Substitutions in a minibinder against a Brevundimonas protease

Target, a retropepsin-like aspartic protease from Brevundimonas sp.: MNLRSVSIAAAVVTLIAGAAGSPPSATAQDLPTYLGQYGYVGVPLTKLPTGHETVSVTINGVEGRFVLDSGAGGTVVHSASLDKFSLEVPEGEGVRSSGAGGEITLHRVPVASFQIDDLILDIDEIHALDLSAVVALLSVAAESDIDGVIGQDVLTRFEGVLDARSQTLFLRPSAAAAADPSPIRP

Starting design, a 92-residue minibinder: SEFVTDPEVRTRGNTVTITIPNGNVFSFRFPRFDRDGQVATVPGTARLADDPDREVPALFIIQKEGDYLFVTIKYRDTNGRFRRKSLVLEAD

A model of the two together, with the target as the first chain:
């Protein structure tokens, strides 16, 4: 295989042939209105070229950016971002966990306030880990620092619903989820 | 974002190495394209001329159009600033 560079003039002819968009769809049910009746609030996601989705997270009043990873068991702040959020790891043993490279130590970190976008969530503790290997490429893809990962602990607790069509994560911030009187179907 | 008009391109097996005039070197493994118009997002590396002892991550966004490959390279420079370089390759 031989590759060579070409001039801008030759490239322009090829670009004209490749521009086709998808048609819009008008048949979708109004999911935001339906979920809103049950106390869900939508927060916007940003999709990276890698296919990853990110969300704005404010910790202790400071805005950061987190990757949404439904495959991660826990929500983790990158250890390099601890000072940014005024977070300190308490002295003592971390929690051992199994990872791709064997056992790792997760540190529990108290938080004073936690928001996803404009939603204040009742979260007073997250985990900290050195995510350097994970965030280095994702930061390049996002053209922004990546401060951590939102995992299944948050998504399960706040009954997260991901709508890929609208690039929206729906969360139910109320701790009174058990007080909902009706199921969605019959 | 900057279009690169005079890159040097070398291939060895499936590895593509691109050297641009400022001395930055970018490397990735050539992806599989199943059809024309397809876009591939490929992780790779950079060695920046002002910090050549370090290999840093780079992202390659490659669109195939016939014999042409439209490449965007995303990386973080040594000052922490996010950069884009664009170039076009032609397969023989």

The site had two main parts. The target's N-terminal segment paired with the binder's seventh strand and rested Leu3 against hydrophobic binder residues. Elsewhere, the binder covered the target's Pro49 and Thr50, a helix spanning Ala136 to Ala141, and the following loop with acidic Glu143 and Asp145. All structures and binding effects here came from computation, not experiment.

The first variant changed the binder's lysine 74 to serine, and predicted affinity fell sharply. From the sixth strand, the lysine had hydrogen-bonded to the backbone of target Ala141 and lain against Glu143. Serine is probably too short to do either, and no reliable complex emerged.

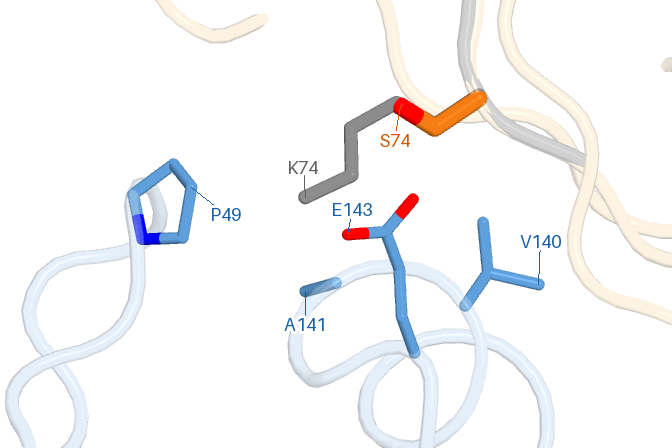
Lysine 74 to serine, overlaid on the earlier pose near target Ala141 and Glu143, with the old side chain gray, the new orange and target residues blue. Dashes in these pictures mark polar contacts in a single prediction; the description keeps to bonds found in a majority of the models.

Changing proline 57 to arginine, glutamate 65 to lysine and aspartate 92 to glutamine left predicted affinity about level. On the fifth strand, Arg57 still touched target Ala136 and Leu137, while Lys65 only grazed target Thr14. The terminal Gln92 lost a salt bridge to target Arg4 but kept its backbone bond to Asn2. The starting design remained the best so far.

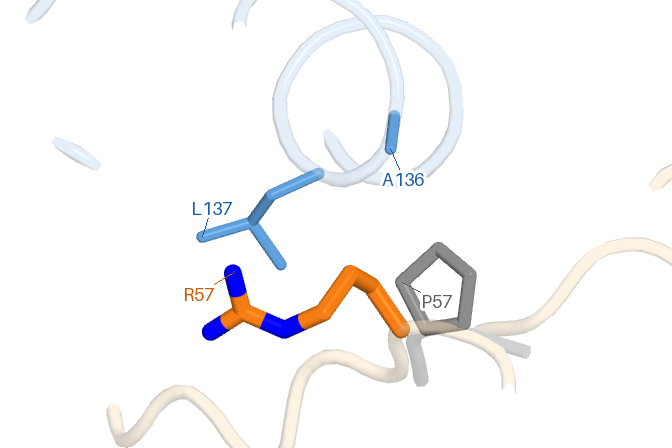
Proline 57 to arginine, beside target Ala136 and Leu137.

Phenylalanine 82 to glutamate, on the seventh strand, was predicted to diminish binding greatly. The ring had nestled against target Ser139, Val140, Glu143 and Ser144. Removing that broad surface and placing negative charge beside an acidic loop may explain why no dependable pose was found.

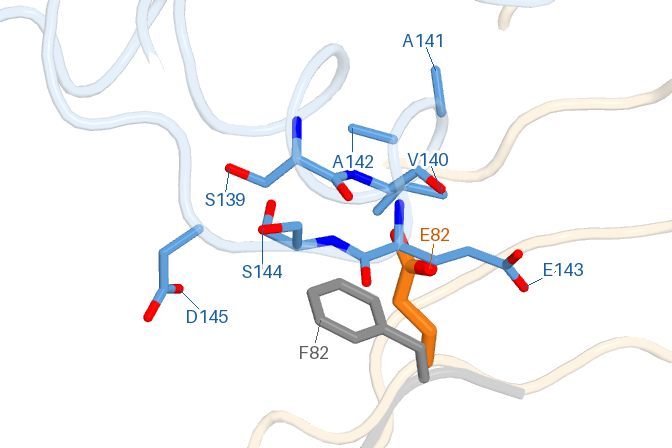
Phenylalanine 82 to glutamate, overlaid on the earlier pose near target Ser139 to Asp145.

With threonine 11 to tryptophan, phenylalanine 82 to arginine and leucine 89 to aspartate, the design was far less likely to bind, by the model. Thr11, on the first strand, had hydrogen-bonded to the backbone of target Met1, and both it and Leu89 had touched target Leu3. Aspartate is a poor partner for leucine, but the ring at 82 went too, so the cause could not be isolated.

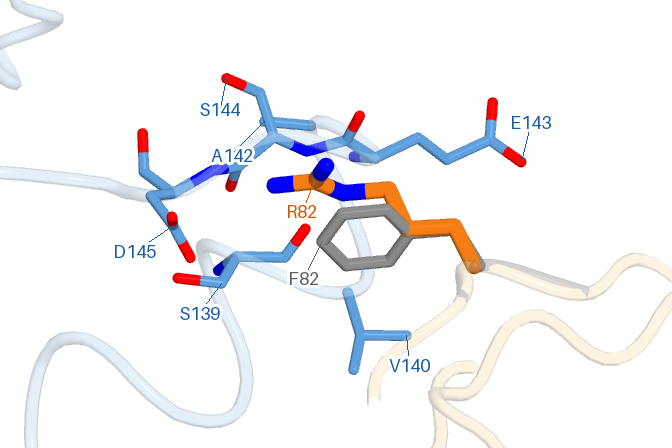
Phenylalanine 82 to arginine, overlaid on the earlier pose near target Val140, Glu143 and Ser144.

Substituting lysine 74 to glutamate made predicted affinity much lower. No clear binding mode was obtained. Glutamate cannot donate the hydrogen bond to target Ala141, and it would probably repel Glu143.

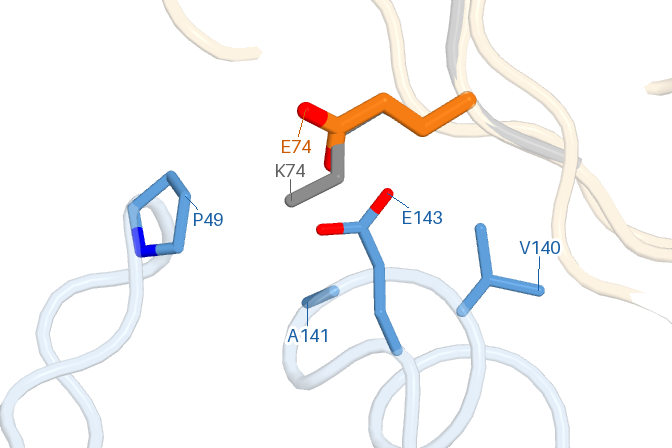
Lysine 74 to glutamate, overlaid on the earlier pose near target Ala141 and Glu143.

After arginine 76 to isoleucine, on the sixth strand, the modelled interface deteriorated badly. The salt bridge to target Asp145 gave way to contact with Val140, and the binder's Phe82 lost its hold on target Ser139 and Val140. The new hydrophobic contact apparently could not repay those losses.

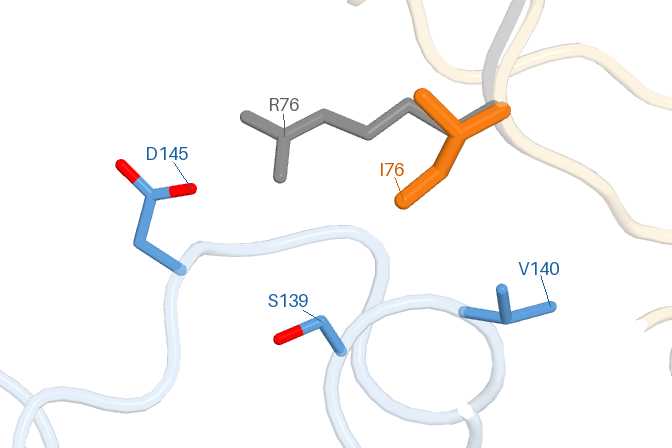
Arginine 76 to isoleucine, with target Ser139, Val140 and Asp145.

Threonine 11 to tyrosine, valine 16 to phenylalanine and alanine 91 to lysine together made little difference to predicted binding and were not retained. Tyr11 hydrogen-bonded to target Asn2 instead of Met1. Phe16, on the second strand, still met target Leu3, but the binder's Val9 and Phe30 no longer did. Position 91 stayed peripheral. The larger rings seemed to redistribute contact without improving it.

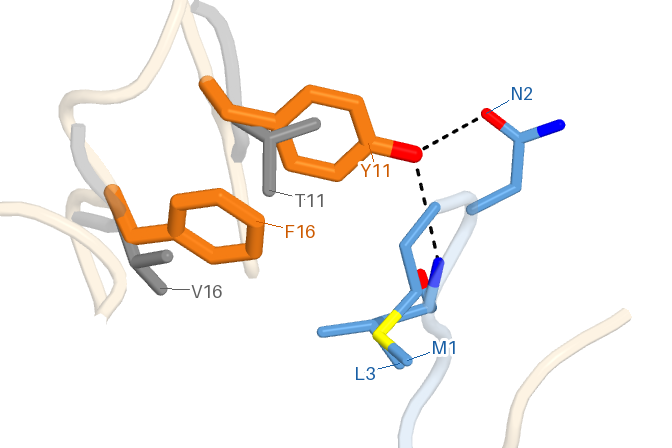
Threonine 11 to tyrosine and valine 16 to phenylalanine, with target Met1, Asn2 and Leu3.

Combining alanine 58 to lysine, glutamate 65 to lysine and phenylalanine 82 to leucine decreased predicted affinity steeply. Ala58 had only skimmed target Leu137, and Lys65 had been tolerated in an earlier combination. Suspicion therefore fell on position 82, where leucine may not match the ring's flat surface, though a clash from Lys58 could not be excluded.

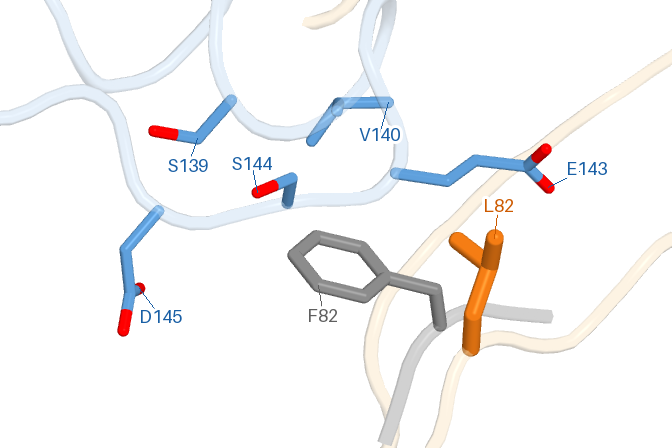
Phenylalanine 82 to leucine, overlaid on the earlier pose near target Val140, Glu143 and Ser144.

Proline 7 to alanine, threonine 11 to valine and lysine 74 to leucine gave a variant much less likely to bind in the model. Pro7, in a loop, had rested on target Ser5. Valine and leucine lack the polar groups that had bonded to target Met1 and Ala141. The single substitutions at 74 suggested that losing the lysine might alone suffice.

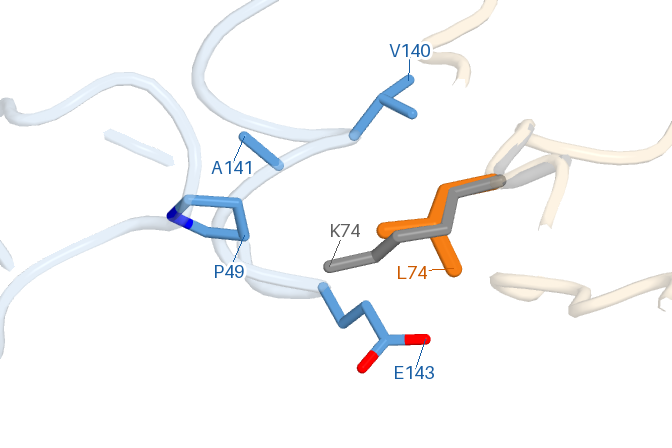
Lysine 74 to leucine, overlaid on the earlier pose near target Ala141 and Glu143.

Lysine 74 to arginine increased predicted affinity. Arginine kept the hydrogen bond to the backbone of target Ala141 and added a salt bridge with Glu143, presumably because its broad, positive guanidinium group could reach both. This became the best design so far.

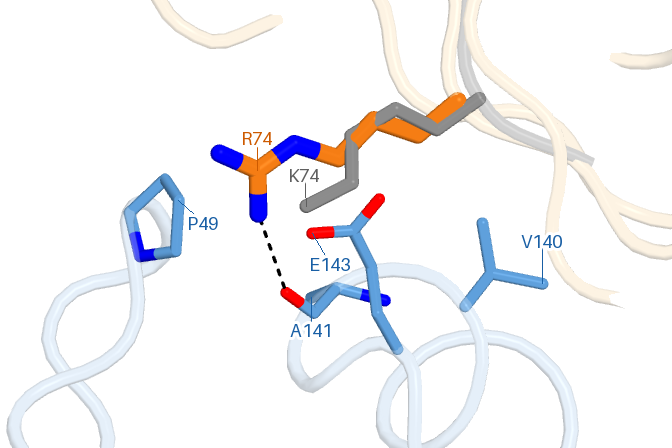
Lysine 74 to arginine, with target Ala141 and Glu143.

Tyrosine 75 to phenylalanine left predicted affinity essentially unchanged and was not adopted. Either ring at this sixth-strand position only brushed target Val140, so the hydroxyl probably contributed little.

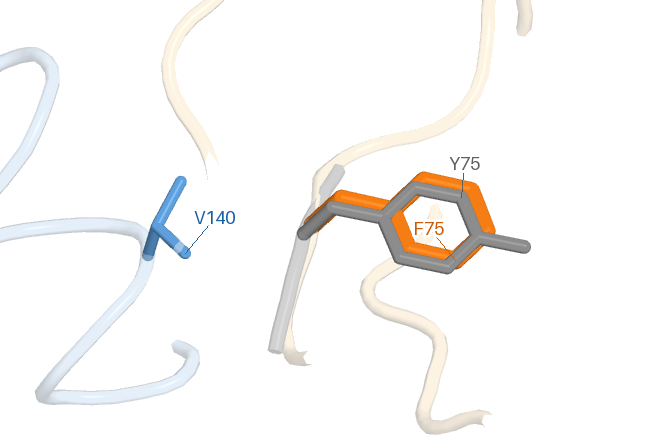
Tyrosine 75 to phenylalanine, beside target Val140.

The combination of phenylalanine 70 to tryptophan, arginine 76 to glycine and arginine 84 to tryptophan was predicted to diminish binding severely. Phe70 had touched target Leu15, while the arginines had formed salt bridges with target Asp145 and Glu143, respectively. Losing both charges plausibly explained the lack of a trustworthy pose, although only position 76 had been tested alone.

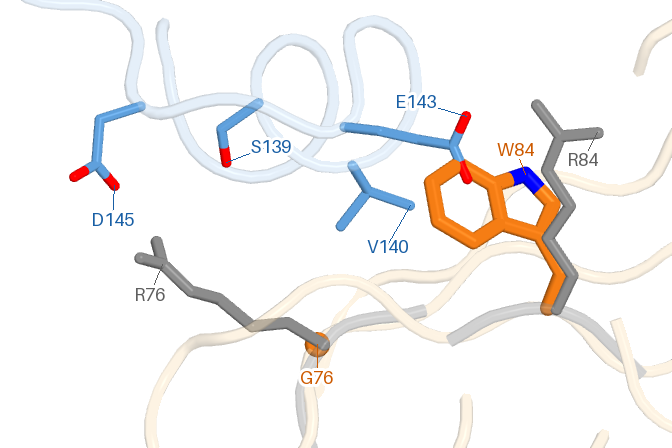
Arginine 84 to tryptophan and arginine 76 to glycine, overlaid on the earlier pose near target Glu143 and Asp145.

With phenylalanine 30 to tyrosine, the modelled interface held steady. Both rings reached from a binder loop to target Met1 and Leu3, and the hydroxyl added no evident bond. The Arg74 variant remained the best design so far.

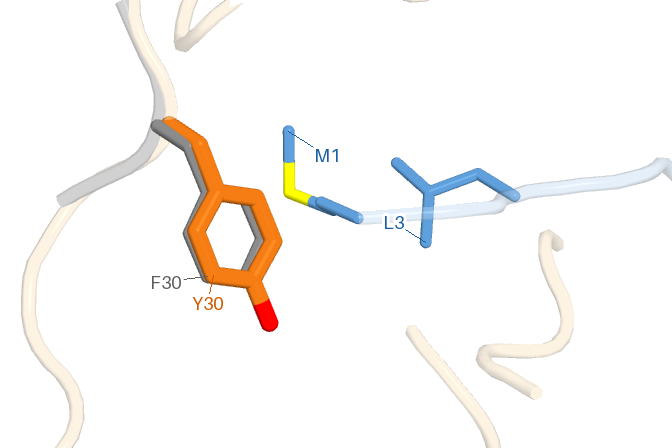
Phenylalanine 30 to tyrosine, with target Met1 and Leu3.

When arginine 74 to tyrosine, phenylalanine 82 to glutamine and glutamate 90 to alanine were combined, predicted affinity was far lower. Gone were the positive charge beside target Glu143, the ring against Val140, and the seventh-strand carboxylate that had paired with target Arg4. Earlier variants pointed toward the first two losses without separating them.

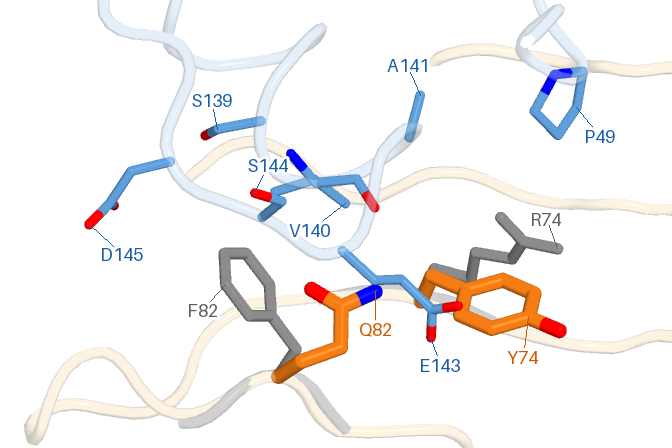
Phenylalanine 82 to glutamine and arginine 74 to tyrosine, overlaid on the earlier pose near target Val140, Ala141 and Glu143.

Alanine 58 to tyrosine, tyrosine 68 to proline and glutamate 90 to glutamine produced no clear shift in predicted affinity and were set aside. Tyr58 stayed marginal, and Pro68, on the sixth strand, lost contact with target Val6. Gln90 gave up the salt bridge to target Arg4 but kept its backbone bond. The binder's Thr41 and Leu59 also lost some contact with the target's Pro49 loop. The contacts did not explain why this cost so little.

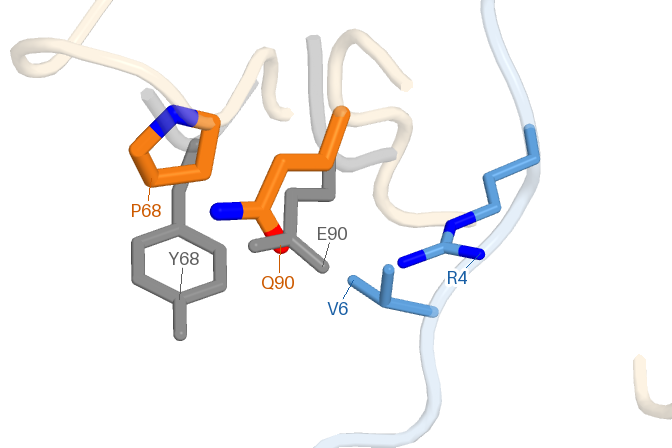
Glutamate 90 to glutamine and tyrosine 68 to proline, with target Arg4 and Val6.

Phenylalanine 30 to tyrosine, proline 57 to valine and valine 88 to tyrosine were together predicted to boost binding. Tyr30 and Val57 kept their predecessors' contacts. On the seventh strand, Tyr88 preserved the backbone bond to target Val6, while its side chain met Ile8 instead of Val6 and Ala11. Since Tyr30 alone had been neutral, the gain probably involved 57, 88 or both. All three joined Arg74 in the best design so far.

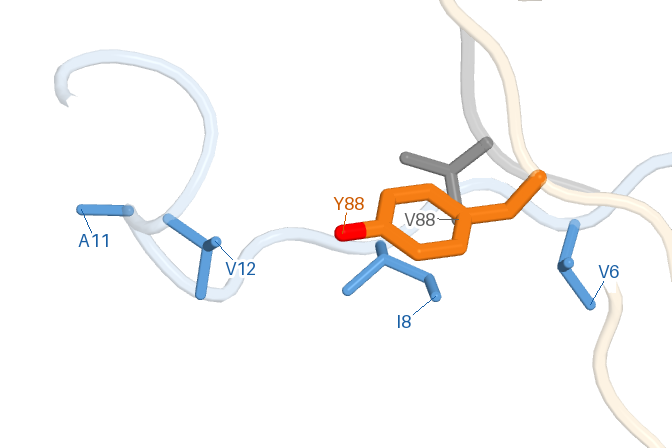
Valine 88 to tyrosine, with target Val6, Ile8, Ala11 and Val12.

Valine 57 to asparagine decreased predicted affinity, so valine stayed. Asparagine made only glancing contact with target Ala136 and Leu137, and a new contact between binder Thr5 and target Ile8 did not compensate. This patch seemed to favor nonpolar carbon, which proline, valine and arginine's long stem could all supply.

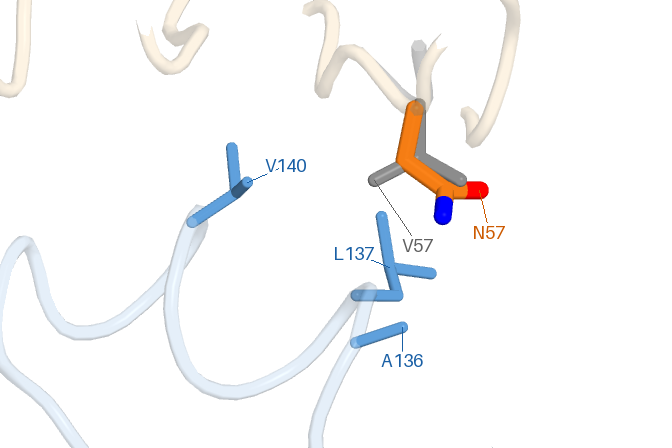
Valine 57 to asparagine, with target Ala136, Leu137 and Val140.

The best design overall carried Tyr30, Val57, Arg74 and Tyr88. Its predicted affinity was far higher than the starting design's, and its interface was modelled with confidence.

Final design: SEFVTDPEVRTRGNTVTITIPNGNVFSFRYPRFDRDGQVATVPGTARLADDPDREVVALFIIQKEGDYLFVTIRYRDTNGRFRRKSLYLEAD

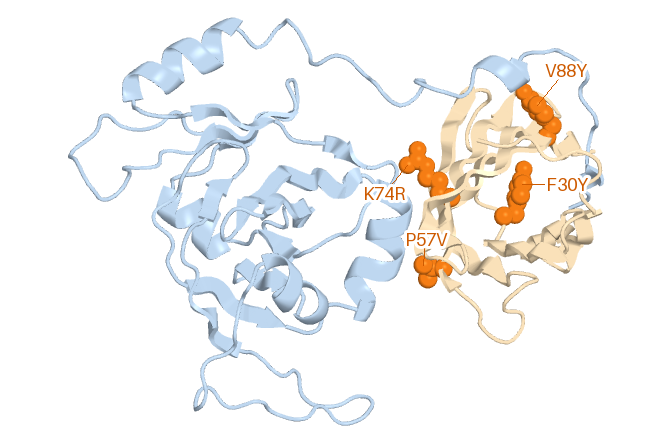
The final complex, with the target pale blue, the binder pale orange and side chains that differ from the start as orange spheres.

Above all, the predictions favored positive and aromatic side chains facing the target's helix end and acidic loop. Binder position 74 did best as arginine, engaging both target Ala141 and Glu143. Arg76 paired with target Asp145, and Arg84, never changed alone, with Glu143. Phe82 covered the stretch from target Val140 to Ser144. Every variant that removed the positive charge at 74 or 76, or the ring at 82, fared far worse in the model, so such substitutions are the ones to avoid.

Beyond that core, the predictions favored nonpolar surface over a short polar group at binder position 57, against target Ala136 and Leu137. Along the target's N-terminal segment, the best design kept backbone pairing through binder positions 88, 90 and 92 and surrounded target Leu3 with Val9, Val16, Tyr30 and Leu69. Side chains there appeared more negotiable, since either salt bridge to target Arg4 could be lost, in the combinations tried, with little predicted cost.